The target is a GNAT acetyltransferase domain protein from Leptospira: MEEFVLIKAKIDFIKEVYDLSNSREVRENSLNPSEIPWDVHVEWYNSKIKAAPENLFLIITDVNGEFLGQVRFQAANSEEAVISISLSKTARGRSLASKILEAACKLYAAENLEKRTILAQISKDNIPSIKSFSRAAFIYDSDFELDKKQYILMKKVI

The starting binder is a nanobody, numbered sequentially rather than by an antibody scheme: QVQLVESGGGPVEAGGSLRLSCAASGRTFSNYNYAWFRQAPGKEREFLSVLLASDGGTSIADSVKGRFTMSRDPAKITVYLQMNGLKPEDTAVYYCAATNGVPLGGYPKASDFSDWGQGTQVTVSS

Co-folded model of the target and the binder:
Amino acid sequence: MEEFVLIKAKIDFIKEVYDLSNSREVRENSLNPSEIPWDVHVEWYNSKIKAAPENLFLIITDVNGEFLGQVRFQAANSEEAVISISLSKTARGRSLASKILEAACKLYAAENLEKRTILAQISKDNIPSIKSFSRAAFIYDSDFELDKKQYILMKKVI
Amino acid sequence: QVQLVESGGGPVEAGGSLRLSCAASGRTFSNYNYAWFRQAPGKEREFLSVLLASDGGTSIADSVKGRFTMSRDPAKITVYLQMNGLKPEDTAVYYCAATNGVPLGGYPKASDFSDWGQGTQVTVSS
Repeated sequence: MEEFVLIKAKIDFIKEVYDLSNSREVRENSLNPSEIPWDVHVEWYNSKIKAAPENLFLIITDVNGEFLGQVRFQAANSEEAVISISLSKTARGRSLASKILEAACKLYAAENLEKRTILAQISKDNIPSIKSFSRAAFIYDSDFELDKKQYILMKKVI
Repeated sequence: QVQLVESGGGPVEAGGSLRLSCAASGRTFSNYNYAWFRQAPGKEREFLSVLLASDGGTSIADSVKGRFTMSRDPAKITVYLQMNGLKPEDTAVYYCAATNGVPLGGYPKASDFSDWGQGTQVTVSS
């Protein structure tokens, strides 16, 4: 299966996003690894689905409507936004991730004409993610450190 | 940009409690990182807690863990700092800060924040 659908997030996938966000793999790779309580998630989710176009929140499904993950954009300034992506275990690895990233960036660019650059902050240890972003035409920019952990910054011009 | 107004400071006896409030302007509450800092006389601003836009989670500095708790009311676009077991060493001006929703670490620096409130004085008597 190589097909997926990007849809703007609505209330119907709130539990799937919660479960994914609190999975061990996602928490261990997060800047704040603490588990997120359900009530905090509900409040956060309801606010995110109402966000302006520059803070786009997308759900990823297969053609049958089954949840595959989420991808979000957070405006950093008038010209730049930070992308984040989380995929469920049933999503198909790096090839699917790069296609999702390309499609998400095209949609974001079409809705946010002032934006010029998409930024990705990736743990230096997360080689599969680095490869997926590279395949989606993100280019290495620099190294940086947060809380004694090593990250790389990758950029995509849109 | 977010406008921030702190309130709830004042004098309190050692061992007492206070709840600080920070009213934020705008409809982008969930798209900002919010933090509490404090500054004692002659010292640099000290990080206390952060509420992260990325997942709604919070982090709190080890120096106040177990005594201070950060919370929020998105309906009022307000963040809170609940301070319990106050000590004379907690005497300081307390600041609310905000910055756009870019990912931050669990122990951000004051320089990471673009918007600051005026501060509210907390004075803990012995």

The site spans helices, strands and loops. The binder's CDR1 meets target Ser47 and Lys48, CDR2 reaches target Arg27, Asn32, Trp44 and Arg72, and CDR3 lies against target Ala76, Val82, Gln121 and Asp147. All structures here are modelled, so every binding effect is a prediction. Each design mutates the template, the best binder so far.

## Positions 56, 103 and 106

Q: What happens with tyrosine in place of Gly56, leucine in place of Pro103 and asparagine in place of Gly106?

A: The design ranks far worse and has no reliable pose. In the template, CDR2's Gly56 grazes target Val40 and Trp44, and CDR3's Pro103 rests on target Val82 and Gln121. Replacing glycines and a proline may reshape both loops.

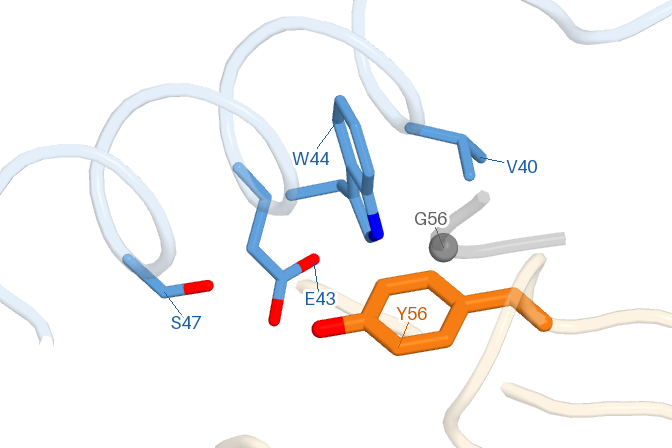
Tyrosine in place of Gly56 near Val40 and Trp44, with old side chains gray, new ones orange and target residues blue. Throughout, dashed lines are the polar contacts of just the one model drawn; the discussion ignores those that don't recur across predictions.

## Position 52

Q: What about phenylalanine in place of Leu52?

A: Predicted affinity is lower. This CDR2 leucine sits against target Asn32, and a rigid ring may fit there less easily, though the pose is too uncertain to tell.

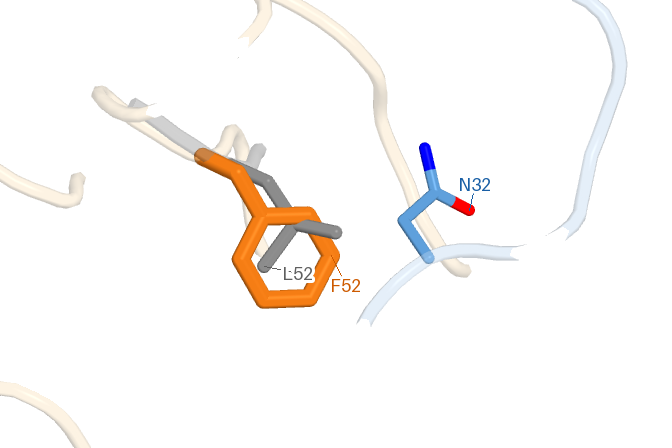
Phenylalanine in place of Leu52, beside target Asn32.

## Positions 52, 54 and 106

Q: How do lysine in place of Leu52, arginine in place of Ser54 and isoleucine in place of Gly106 fare?

A: They rank worse, with no convincing pose. Binder Ser54 makes a backbone hydrogen bond with target Arg72, so an arginine here could bring like charges together.

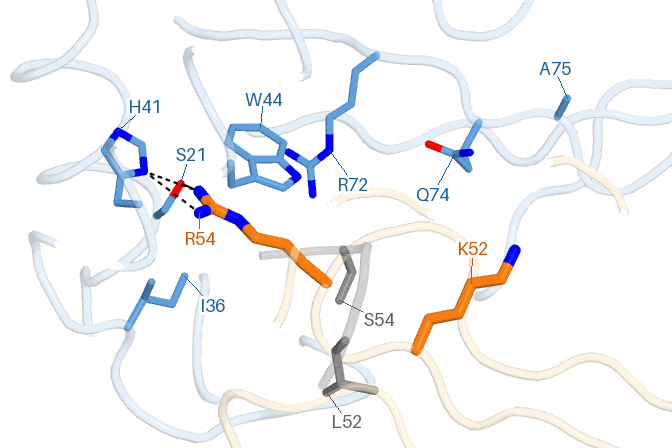
Arginine in place of Ser54 and lysine in place of Leu52, with target Ile36, Trp44 and Arg72.

## Positions 52, 57 and 100

Q: What comes of tyrosine in place of Leu52, isoleucine in place of Gly57 and phenylalanine in place of Asn100?

A: Predicted binding is far worse, and placement is uncertain. All three add bulk, including where binder Gly57 brushes target Asn32 and Ile36, but their effects cannot be separated.

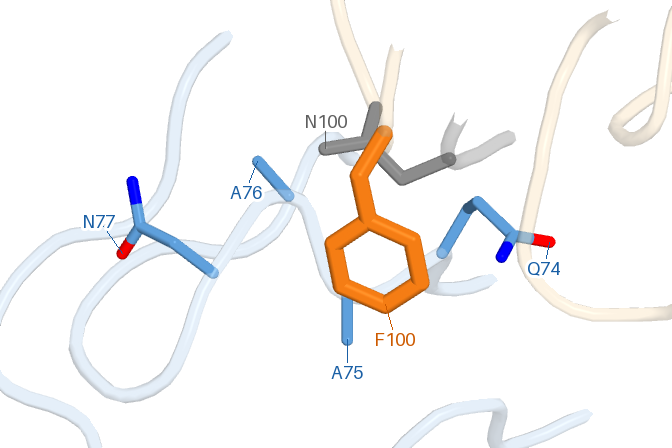
Phenylalanine in place of Asn100, near target Gln74 and Ala76.

## Positions 53, 54 and 56

Q: And proline in place of Ala53, threonine in place of Ser54 and alanine in place of Gly56?

A: This design ranks far worse, without a dependable pose. Binder Ala53 and Ser54 make backbone hydrogen bonds with target Trp44 and Arg72, which a stiffer, bulkier CDR2 might disturb.

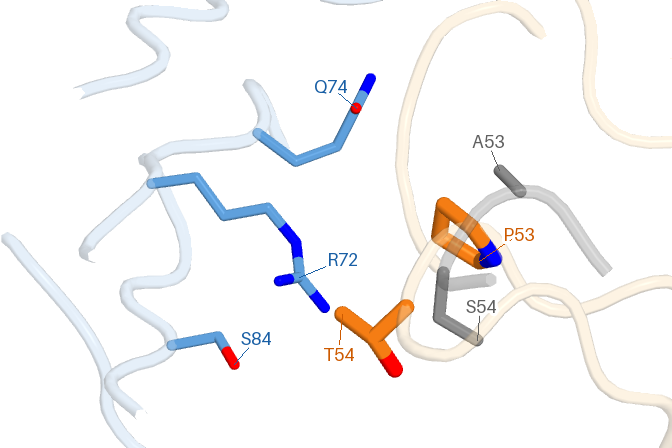
Proline in place of Ala53 and threonine in place of Ser54, with target Arg72, Gln74 and Ser84.

## Position 100

Q: What does tryptophan in place of Asn100 do?

A: Predicted affinity is far lower, and no clear pose emerges. The CDR3 asparagine hydrogen-bonds to the backbone of target Ala76. Like the earlier phenylalanine, tryptophan is probably a poor substitute for that compact amide.

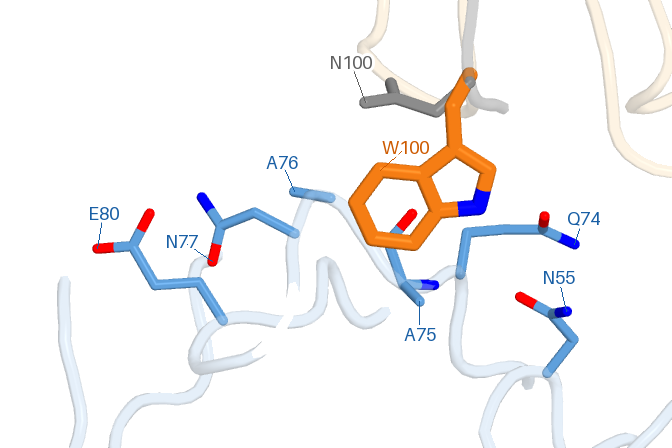
Tryptophan in place of Asn100, laid onto the template's pose near target Gln74 and Ala76.

## Positions 30, 58 and 59

Q: How about tyrosine in place of Ser30, aspartate in place of Thr58 and methionine in place of Ser59?

A: The design ranks better, and all three mutations enter the template. In CDR1, Ser30 rests only on target Ser47, whereas tyrosine also covers target Trp44 and makes a backbone hydrogen bond with Lys48. In CDR2, Asp58 keeps threonine's backbone bond with target Asn32, and Met59 gains light contact with target Leu31 and Asn32. The added packing may help, but no mutation is isolated.

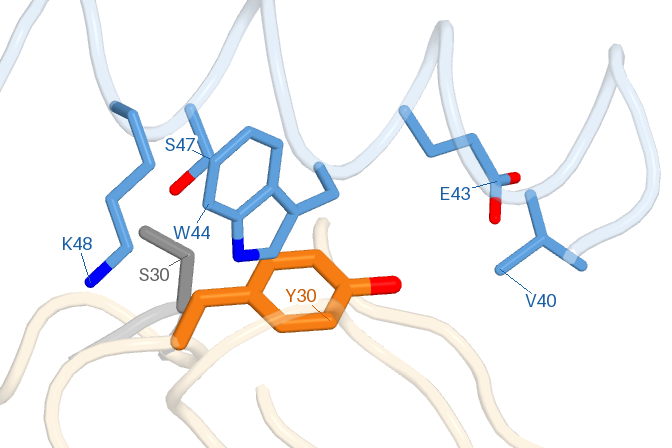
Tyrosine in place of Ser30, with target Trp44, Ser47 and Lys48.

## Positions 30, 58 and 106

Q: What follows from serine in place of Tyr30, threonine in place of Asp58 and aspartate in place of Gly106?

A: It is predicted to bind worse. Binder Ser30 bonds with target Ser47 and Lys48 but loses Trp44, and Thr58 only skims target Asn32. Binder Asp106 gives up glycine's backbone bond with target Glu145 and puts negative charge beside target Asp147. A regained salt bridge from binder Arg72 to target Glu43 does not appear to compensate.

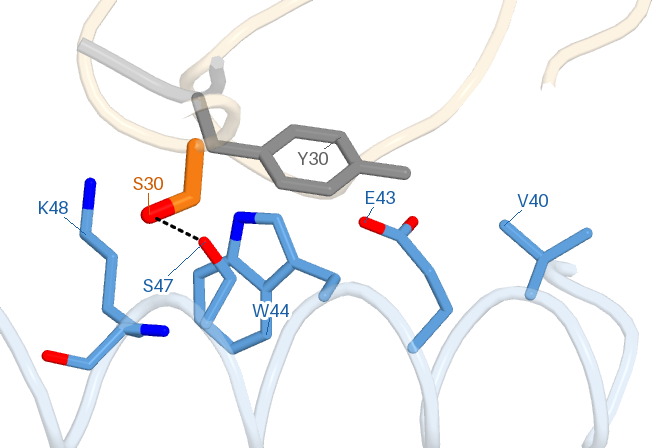
Serine in place of Tyr30, with target Trp44, Ser47 and Lys48.

## Positions 30, 58 and 106 again

Q: And lysine in place of Tyr30, serine in place of Asp58 and proline in place of Gly106?

A: The ranking is far worse and the pose unresolved. Lysine trades a ring on target Trp44 for positive charge near target Lys48, while proline restricts CDR3's backbone. Any of the three could contribute.

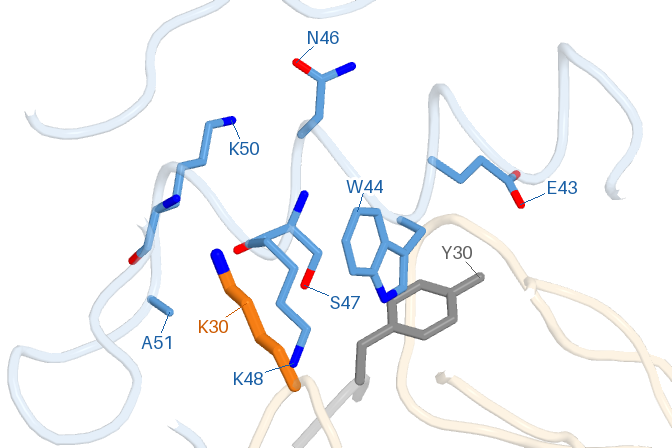
Lysine in place of Tyr30, laid onto the template's pose near target Trp44 and Lys48.

## Position 105

Q: What happens with leucine in place of Gly105?

A: Predicted affinity is far higher, and this becomes the template. The CDR3 glycine hardly reaches target Glu145 and Leu146, while leucine nestles against target Gln121, Phe144, Leu146 and Tyr151. Covering this largely hydrophobic patch probably explains the gain. Binder Ala53 also picks up a backbone hydrogen bond with target Lys48.

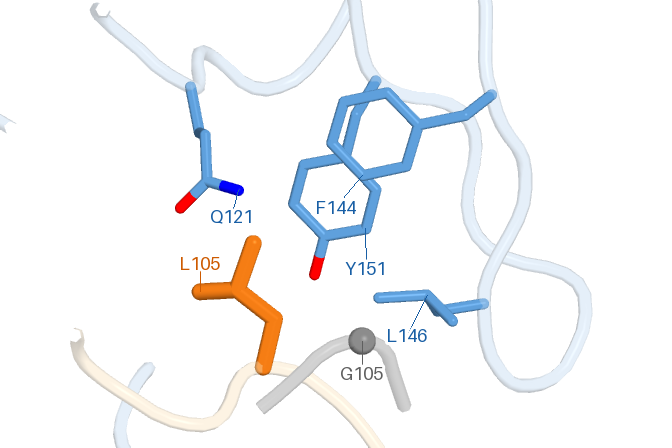
Leucine in place of Gly105 among target Gln121, Phe144, Leu146 and Tyr151, with the old binder laid onto the new pose.

## Position 105 again

Q: What about aspartate in place of Leu105?

A: It ranks far worse, with no trustworthy pose. Aspartate resembles leucine in shape, but burying its charge against target Phe144 and Leu146 would likely be costly.

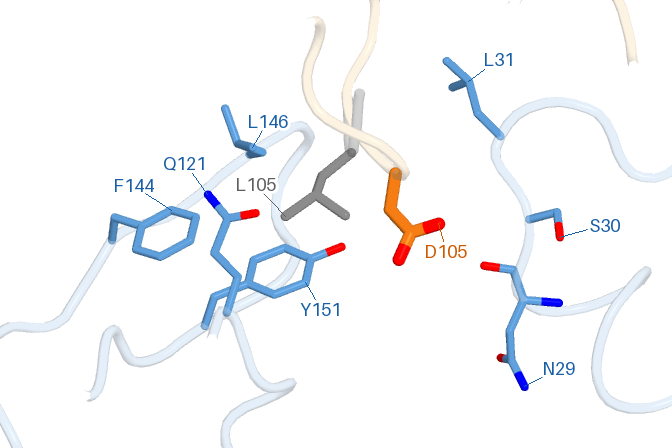
Aspartate in place of Leu105, laid onto the template's pose near target Phe144, Leu146 and Tyr151.

## Position 107

Q: How does phenylalanine in place of Tyr107 fare?

A: Predicted affinity is about the same. Both CDR3 residues make a backbone hydrogen bond with target Asp147, so the hydroxyl seems dispensable. The template keeps tyrosine.

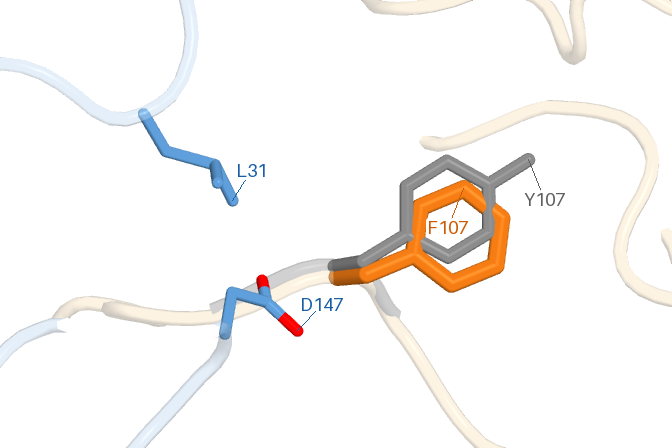
Phenylalanine in place of Tyr107, with target Leu31 and Asp147.

## Position 104

Q: And alanine in place of Leu104?

A: The design is predicted to bind far worse. Losing leucine's faint contact with target Leu31 hardly explains that. However, binder Leu105 also comes away from target Gln121 and Tyr151, suggesting that Leu104 holds CDR3 in shape.

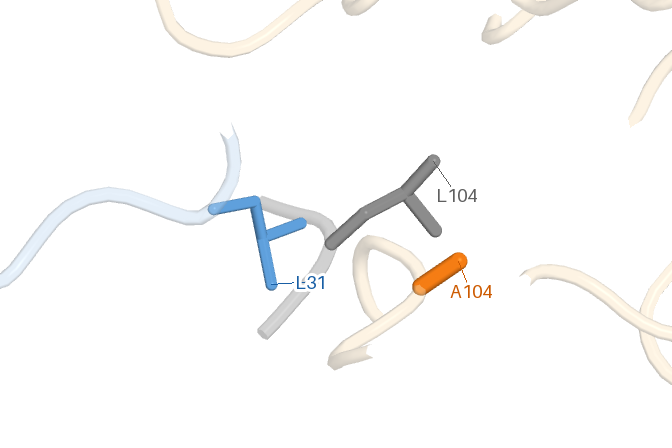
Alanine in place of Leu104, near target Leu31.

## Positions 30, 102 and 105

Q: What comes of valine in place of Tyr30, leucine in place of Val102 and isoleucine in place of Leu105?

A: They rank far worse. Val30 loses tyrosine's contacts with target Glu43 and Trp44. In CDR3, Val102 fits against target Gln74, Ala76 and Val82, whereas leucine merely grazes target Val82 and Leu119. Binder Ile105 keeps target Leu146 and Tyr151 but misses Gln121 and Phe144. Hydrophobicity without matching shape seems insufficient.

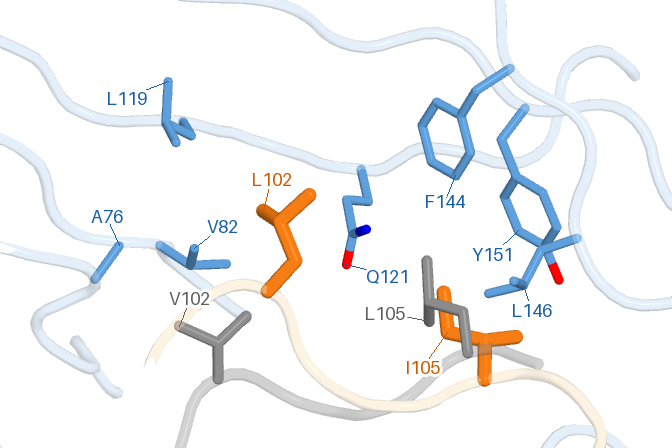
Isoleucine in place of Leu105 and leucine in place of Val102, with target Val82, Phe144, Leu146 and Tyr151.

## Position 102

Q: What does tryptophan in place of Val102 do?

A: Predicted affinity is far lower. The ring keeps target Ala76 and Val82 and reaches Leu119 and Gln121, but leaves Gln74. Binder Ala53 also loses its bond with target Lys48, so the bulk may shift the nanobody.

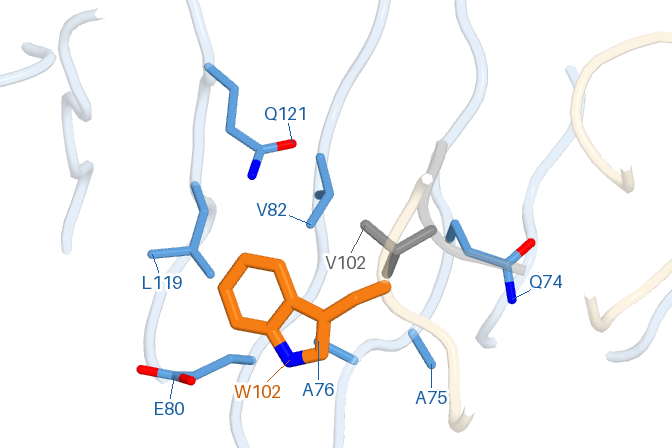
Tryptophan in place of Val102, with target Ala76, Val82, Leu119 and Gln121.

## Position 102 again

Q: And phenylalanine in place of Val102?

A: This ranks worse. Of valine's partners, only target Ala76 remains, and binder Asn100 loses its hydrogen bond there. Binder Arg72 and Pro103 gain packing against target Glu43 and Val82 respectively, yet this spot appears to suit a smaller side chain.

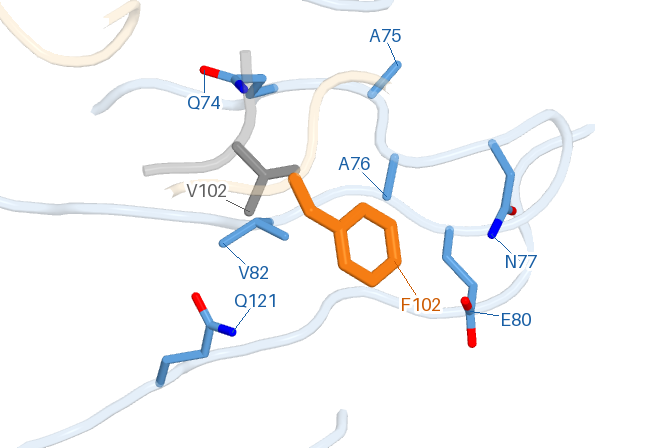
Phenylalanine in place of Val102, with target Gln74, Ala76 and Val82.

## Position 106

Q: How about tyrosine in place of Gly106?

A: Predicted binding is worse. Glycine lightly touches target Leu31, Leu146 and Asp147, while tyrosine leans on Leu146 alone. The contacts do not explain the drop, though the loop may need glycine's flexibility.

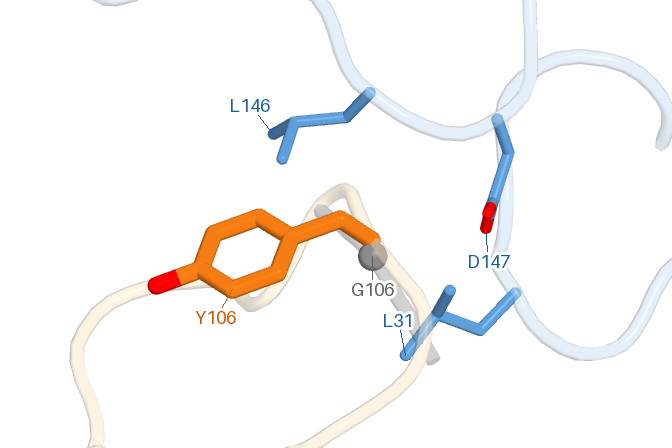
Tyrosine in place of Gly106, with target Leu31, Leu146 and Asp147.

## Position 106 again

Q: What happens with aspartate in place of Gly106, on its own?

A: It ranks far worse and finds no reliable pose. Repulsion from target Asp147 is plausible, but every design replacing this glycine ranks lower, so backbone shape may matter too.

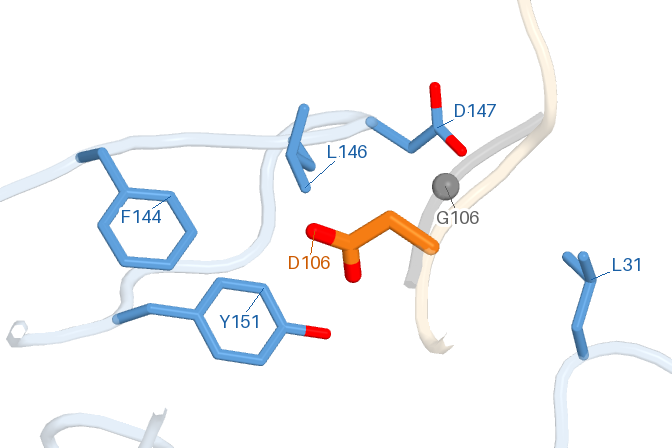
Aspartate in place of Gly106, laid onto the template's pose near target Leu146 and Asp147.

## The resulting nanobody

The best design carries Tyr30, Asp58, Met59 and Leu105, ranks far better than the start, and has a confidently predicted interface: QVQLVESGGGPVEAGGSLRLSCAASGRTFYNYNYAWFRQAPGKEREFLSVLLASDGGDMIADSVKGRFTMSRDPAKITVYLQMNGLKPEDTAVYYCAATNGVPLLGYPKASDFSDWGQGTQVTVSS

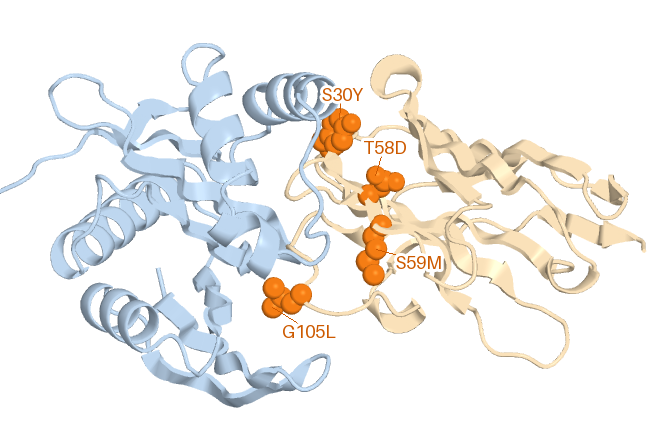
The final complex, with the target pale blue, the binder pale orange and side chains that differ from the start as orange spheres.

## What this target wants

The predictions favor leucine at binder position 105, against target Phe144, Leu146 and Tyr151, with Leu104 supporting it and glycine at 106. Position 102 suits a small valine beside target Ala76 and Val82, and position 100 an asparagine that bonds to that alanine's backbone. Either tyrosine or phenylalanine serves at 107.

Tyr30, against target Glu43 and Trp44, is favored together with Asp58 and Met59. The preferred CDR2 keeps Leu52, the backbone bonds of Ala53 and Ser54, and Asp55's salt bridge with target Arg27. The models argue against aromatic rings at binder positions 52, 100 and 102, negative charge at 105, trimming Leu104 to alanine, and replacing Gly106.